The target was an NADPH-dependent FMN reductase from Flavobacteriales.

Target sequence: MKIIGFAGSNSSQSINKQLVKYTLNEIENEYEAAVEWVDITDYPLPLFGVDLEEKEGIPPNIQKFIDKIQTADGIVVSLAEHNGSYSVAAKNLLDWCSRHTGRFFNDIPLLLMGTSPGAFGAKNVLGAAELRFPKFGANIVSIYSLPSFGDNFSSEKGIVNKELLNTHKVCVSNLIRLISE

Starting minibinder: MSLLERARGSRDPEDRRIAAEFFDIRREVRKIIGQQQFPAYRAGDAARSDELAELRQGIMKVVRRRFERRLEARR

Predicted complex (target, then binder):
Amino acid sequence: MKIIGFAGSNSSQSINKQLVKYTLNEIENEYEAAVEWVDITDYPLPLFGVDLEEKEGIPPNIQKFIDKIQTADGIVVSLAEHNGSYSVAAKNLLDWCSRHTGRFFNDIPLLLMGTSPGAFGAKNVLGAAELRFPKFGANIVSIYSLPSFGDNFSSEKGIVNKELLNTHKVCVSNLIRLISE
Amino acid sequence: MSLLERARGSRDPEDRRIAAEFFDIRREVRKIIGQQQFPAYRAGDAARSDELAELRQGIMKVVRRRFERRLEARR
């Protein structure tokens, strides 16, 4: 089985990138699964617009990104929250993907995550994605929020809060159990 | 690897076709059950969520057996 993970941020220092990579590493260590980090910055895109789409069509990088994620048996994603919503990079990617294929997640089981420096743990963007990702063809298995990233996560230990760690393990096990059936 | 997973990569195109049909059905069952299971999970209704997981597993056990029989009949 193959699990692909990406972050909804284009920052090299993204805390959401760290959470995805940690999650993929836990899957690889605990389960018989191949894992792959997908960096959305490897798929540069112009800002979406209907005039640009009319003139130039859909960027080839969208087909490449969709082909990549559709190789997966399961998807792990962590969304950055910017101004109560998606990052610009994530929203732009989703908008272009939806023009190519409306259900581009292809009903693949998906673990939806988010983390923030603050106490809300990306709750607003997770709420938006919970409503919208099924329309994009995501089969959301669980939602995981990691609040206060600096207090609850370190590069050396991963998730350090016992309850947040146990919740993460349950979310991961739900994903793996479904794709193993 | 299960019989159906092996058939997915088989050199025999009919085995691949049978396996593809099985995996399409599995995707649909996961989708339909997931549409009910995820709201139960969000509501904290563990009993309902467990019930739906058991239903999915029961459905897939029957579907898997039928498709395995189709592959076995070809041998």

Every structure and outcome described here came from computational prediction, and no binding was measured.

## Mutant 1

The first changes to the binder were E28→R/R30→W/Q57→R. E28 lay near the target's like-charged D107, R30 hydrogen-bonded to the backbone of N139, L178, I179 and E181, and Q57 bonded to E181. Predicted affinity fell sharply, and the starting design remained the reference for comparison. The mutant had no reliable pose. Tryptophan could hardly have reproduced arginine's bonding, though the other changes may have contributed.

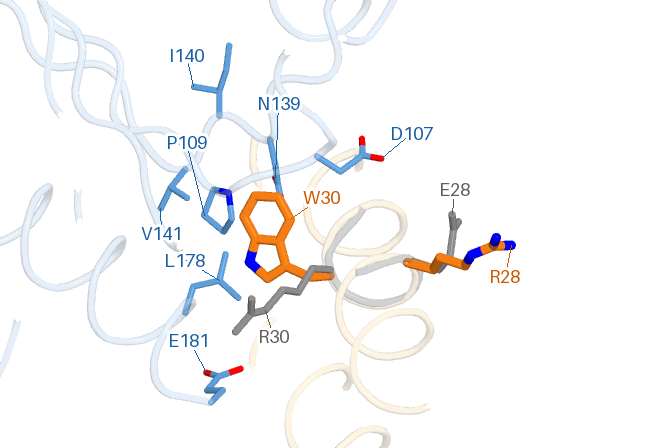
R30→W and E28→R, overlaid on the reference pose near target D107, N139 and L178, with old side chains gray, new ones orange and target residues blue. Throughout, dashed lines are the polar contacts of just the one model drawn; the description keeps to bonds found in a majority of the models.

## Mutant 2

In F38→L/S49→H, the original F38 on helix 2 rested against target E130, I140 and I143, while S49 on helix 3 had no lasting partner. Modelled binding moved upward, and this mutant became the reference. L38 lay along target residues I140 to I143, and H49 hydrogen-bonded to N174. Leucine may have fitted the strand better, and histidine reached farther than serine, but their contributions were not separated.

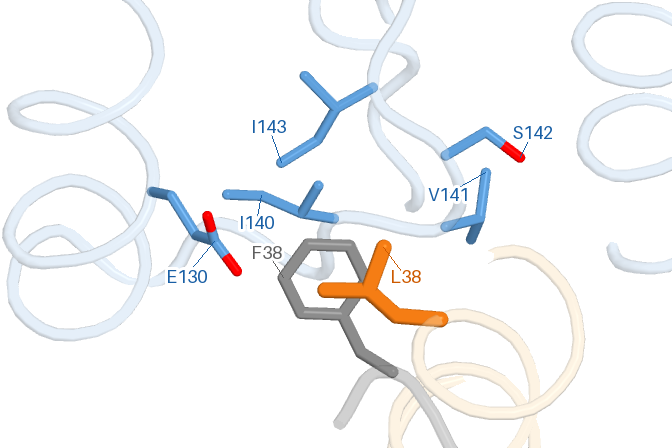
F38→L beside target E130 and I140 to I143.

## Mutant 3

R27→N/A53→P replaced an arginine lying against target N106 and D107 and an alanine that grazed R177. The pair greatly weakened predicted affinity and was dropped. No dependable complex emerged. Proline probably disturbed helix 3, and asparagine may have been too short to reach the target's loop.

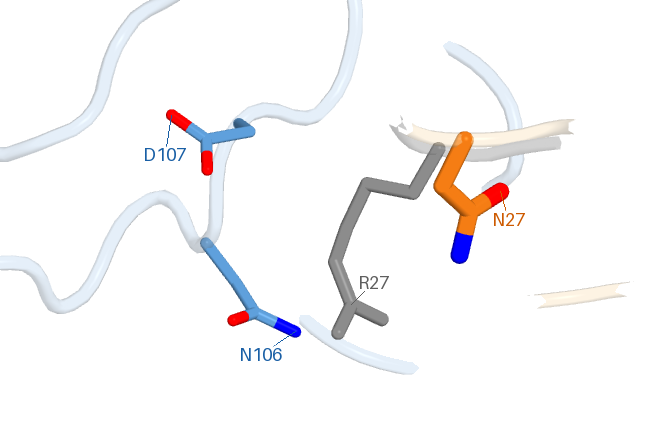
R27→N near target N106 and D107.

## Mutant 4

Q57→L altered a helix 3 residue that had no persistent target contact in the reference. Predicted affinity was essentially maintained, and the reference stood. L57 leaned on target E181, while binder R30 lost its salt bridge to that residue and gained a backbone bond to L178. These gains and losses may have cancelled.

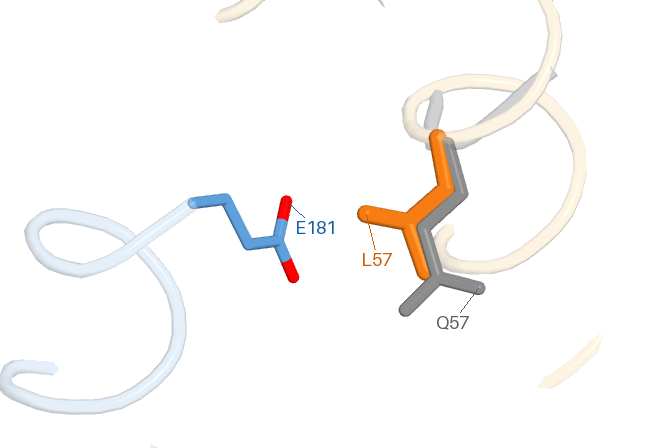
Q57→L beside target E181, with the old binder overlaid on the new pose.

## Mutant 5

R27→L/R30→L removed arginines from helix 2. R27 touched target N106 and D107, while R30 formed salt bridges with D73 and E181 and lay against P109, L178 and I179. In the model, binding dropped far below the reference, which was retained. The binder found no convincing placement. Leucine could mimic arginine's hydrocarbon stem, but this acidic region apparently needed the charged tip too.

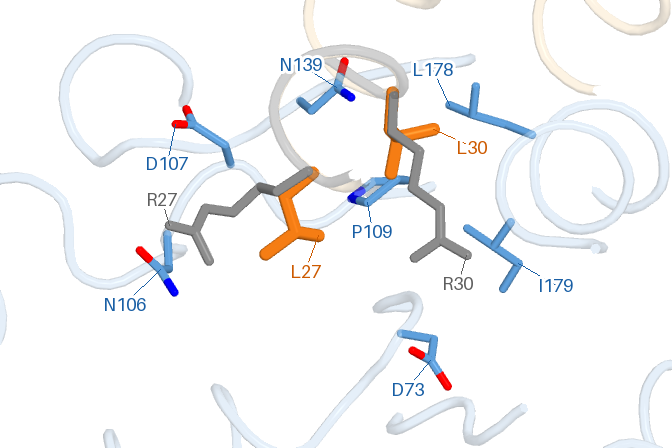
R27→L and R30→L, overlaid on the reference pose near target D73, D107 and L178.

## Mutant 6

R26→Y/R30→W/Q37→D replaced two arginines paired with target D73 and E181, along with a glutamine bonded to the backbone of N174. The combination severely weakened computed affinity and was discarded. The pose was uncertain. Losing positive charge opposite the target's carboxylates, while adding an acid, was a plausible cause.

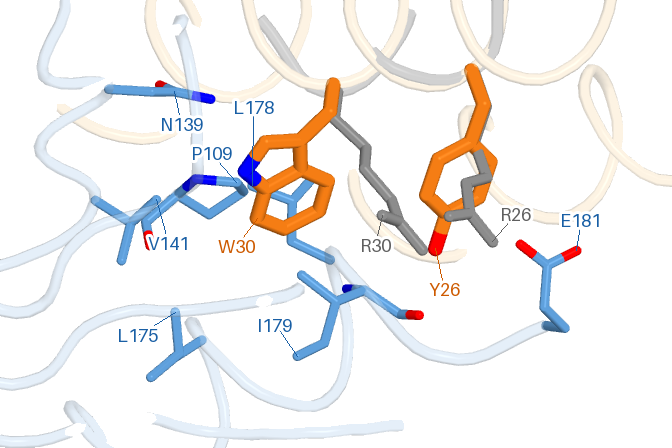
R26→Y and R30→W, overlaid on the reference pose near target P109, L178 and E181.

## Mutant 7

Before K31→Q/Q37→M/R42→L, K31 paired with target D107 despite the nearby R103, Q37 bonded to the N174 backbone, and R42 paired with E130. Predicted affinity decreased, so the reference was unchanged. The binder docked differently, with L42 against target Q18, F153 and S155, M37 brushing N25, E28 and N29, and Q31 unengaged. The lost salt bridges had probably helped fix the original orientation.

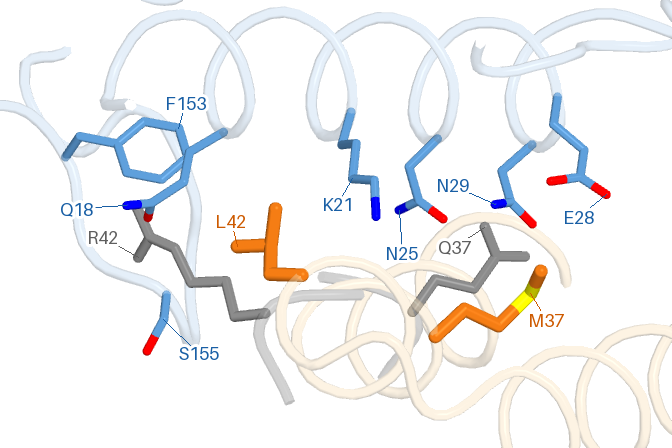
R42→L and Q37→M near target Q18, N25 and F153, with the old binder overlaid on the new pose.

## Mutant 8

R42→K/R56→Y changed the partner of target E130 and an arginine bonded to the backbone of R177, L178 and S180. Modelled binding moved steeply downward, and neither change was kept. No trustworthy pose remained. Lysine preserved the charge but perhaps lacked arginine's reach, or the rigid tyrosine ring may have crowded the target's helix.

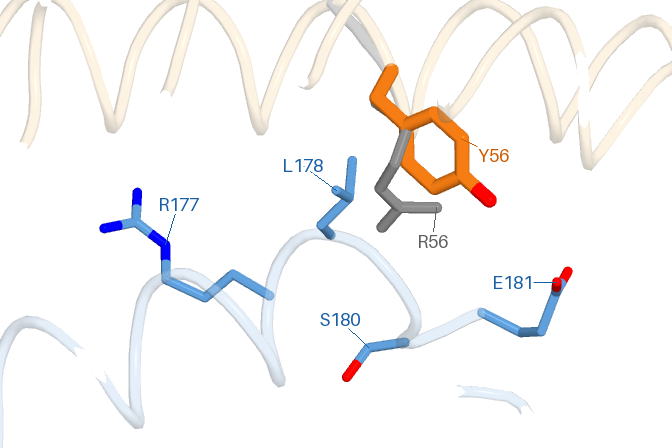
R56→Y, overlaid on the reference pose near target R177, L178 and S180.

## Mutant 9

Y41→F removed only a hydroxyl. Y41 had hydrogen-bonded to the backbone of target I143 and nestled against S142, I143, V170 and C171. The change improved predicted affinity and entered the reference. F41 still touched S142 and C171, and binder R30 gained backbone bonds to L178 and E181 while losing its E181 salt bridge. In this largely nonpolar site, the hydroxyl's bond may not have repaid the cost of shedding water.

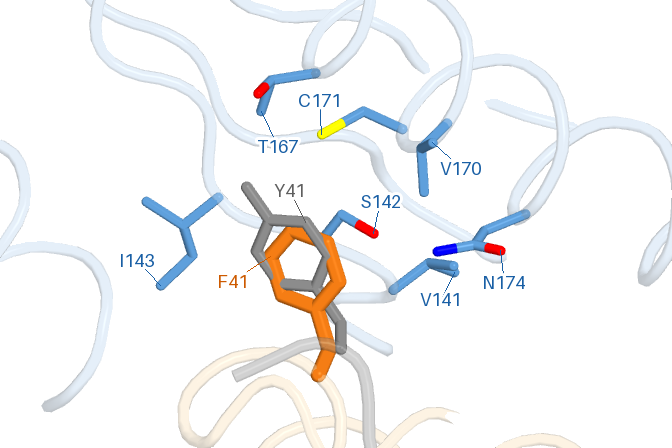
Y41→F among target S142, I143, V170 and C171.

## Mutant 10

R30→W/L38→Y/Q57→L altered R30, bonded to the target backbone at N139, L178 and E181; L38, resting on I140 and S142; and Q57, bonded to E181. Expected affinity decreased greatly, and the reference stayed. The complex could not be placed reliably. Since Q57→L had been harmless alone, suspicion fell on the lost arginine or the bulky tyrosine.

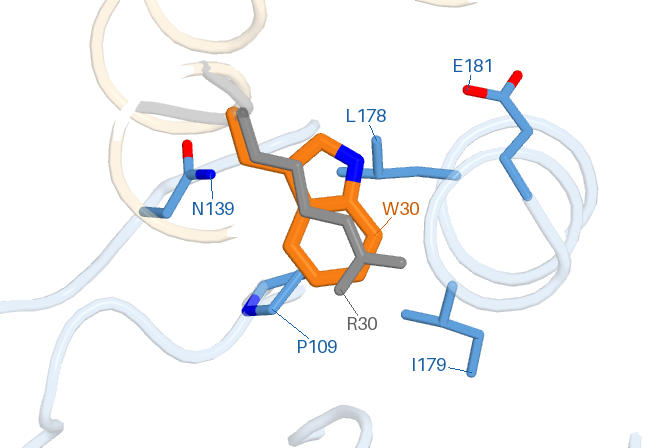
R30→W, overlaid on the reference pose near target N139, L178 and E181.

## Mutant 11

In Q37→M/R56→A, the outgoing Q37 had no stable contact, whereas R56 lay on target L178 and paired with E181. Computed binding rose, making this the new reference. M37 settled against V141 and L178, and A56 only skimmed L178. Binder R26 and R30 both gained salt bridges to D73. Methionine's nonpolar packing may have outweighed the lost ion pair, or the small alanine may have let the helices reseat.

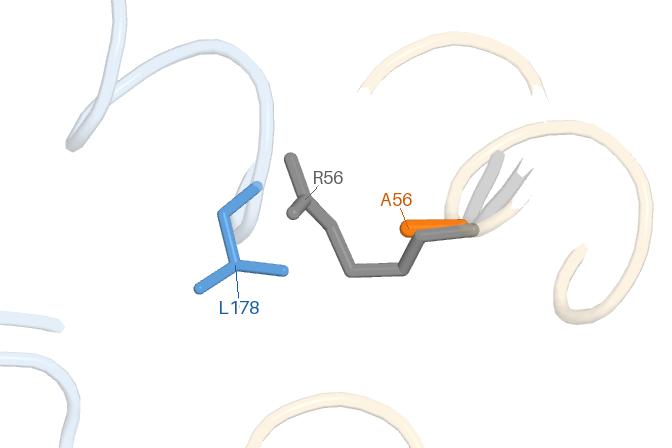
R56→A beside target L178, with the old binder overlaid on the new pose.

## Mutant 12

E54→D/Q57→L/V62→E lay wholly in helix 3. E54 scarcely reached target R177, Q57 bonded to that residue's backbone, and V62 had no regular partner. The set improved predicted affinity and was carried forward. D54 formed a salt bridge with R177, L57 rested on E181, and E62 stayed free of the target. The shorter acid may have placed its charge better, although no mutant tested it alone.

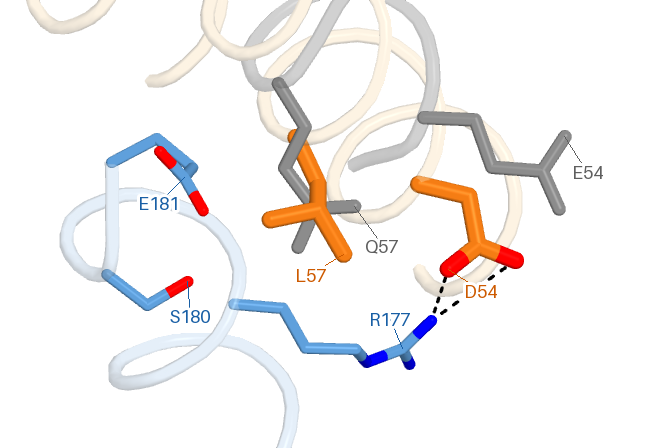
Q57→L and E54→D near target R177, S180 and E181.

## Mutant 13

H49→F/A53→T replaced a histidine hydrogen-bonded to target S142, N174 and the V141 backbone, and an alanine tucked against N174 and R177. Predicted affinity decreased markedly, and both changes were set aside. F49 still touched N174 but made no hydrogen bonds, and T53 touched only R177. The site probably needed histidine's ring nitrogens, though the branched threonine may also have fitted poorly.

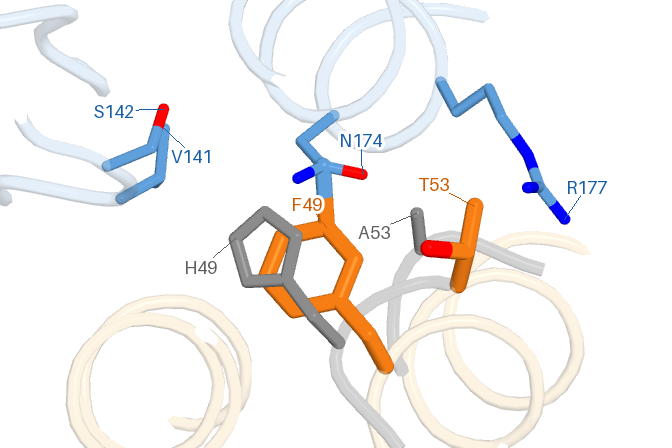
H49→F and A53→T near target V141, S142, N174 and R177.

## Mutant 14

I33→E changed a helix 2 residue that leaned on target L178. Relative to the reference, modelled binding fell a long way, and isoleucine was retained. The mutant lacked a credible pose. A carboxylate beside the nonpolar L178 and near the acidic E181 was probably both costly to bury and repelled.

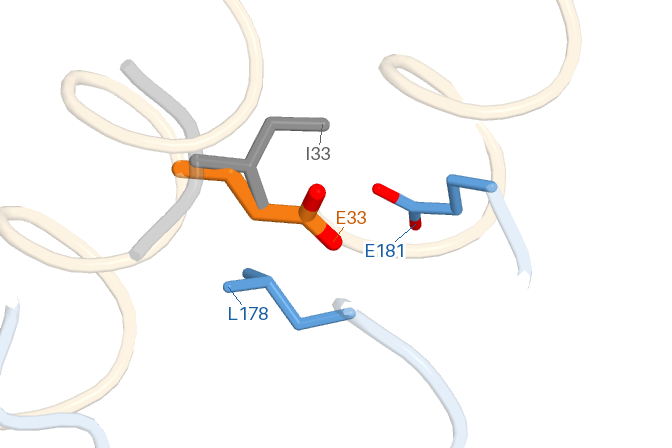
I33→E near target L178 and E181.

## Mutant 15

R26→E/L57→E replaced an arginine paired with target D73 and a leucine that, like R26, touched E181. The changes strongly weakened predicted affinity and were not adopted. No well-defined complex resulted, probably because both put negative charge against an acidic surface.

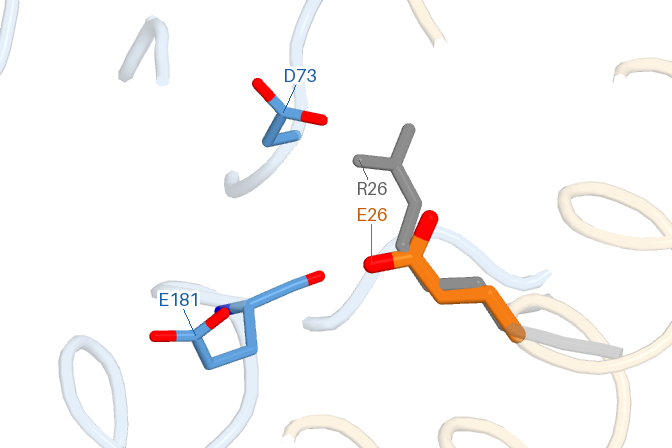
R26→E, overlaid on the reference pose near target D73 and E181.

## What the predictions favored

The best design was mutant 12, carrying Q37→M/F38→L/Y41→F/S49→H/E54→D/R56→A/Q57→L/V62→E. It had a confidently modelled interface and far better predicted binding than the start.

Final sequence: MSLLERARGSRDPEDRRIAAEFFDIRREVRKIIGQQMLPAFRAGDAARHDELADLALGIMKEVRRRFERRLEARR

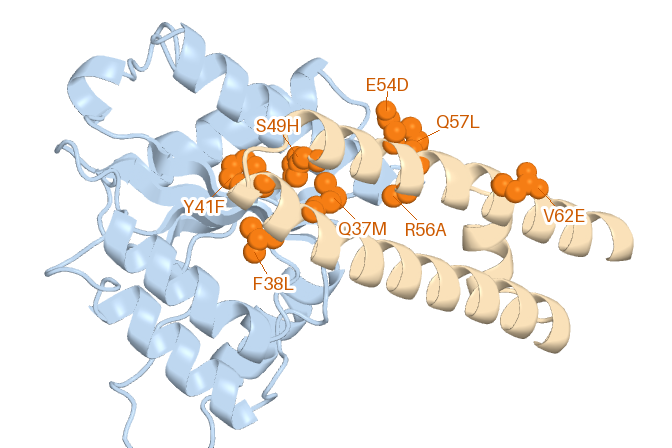
The final complex, with the target pale blue, the binder pale orange and changed side chains as orange spheres.

The predictions favored a nonpolar center on helix 2: I33 and M37 against target L178, L38 against I140 and I143, and F41, without a hydroxyl, against S142 and C171. On helix 3, they favored a hydrogen-bonding histidine at 49, facing V141, S142 and N174, and small residues at 53 and 56.

Complementary charges surrounded this center. Binder R26 and R30 met target D73, K31 met D107, R42 met E130, R64 met E181, and D50 and D54 met R177. Every mutant lacking R30 fared far worse in the model, although each carried other changes.

The predictions argued most directly against an acid at 33. Less directly, they discouraged acids facing D73 or E181, replacement of R27 or R42, a purely nonpolar ring at 49, and proline within helix 3.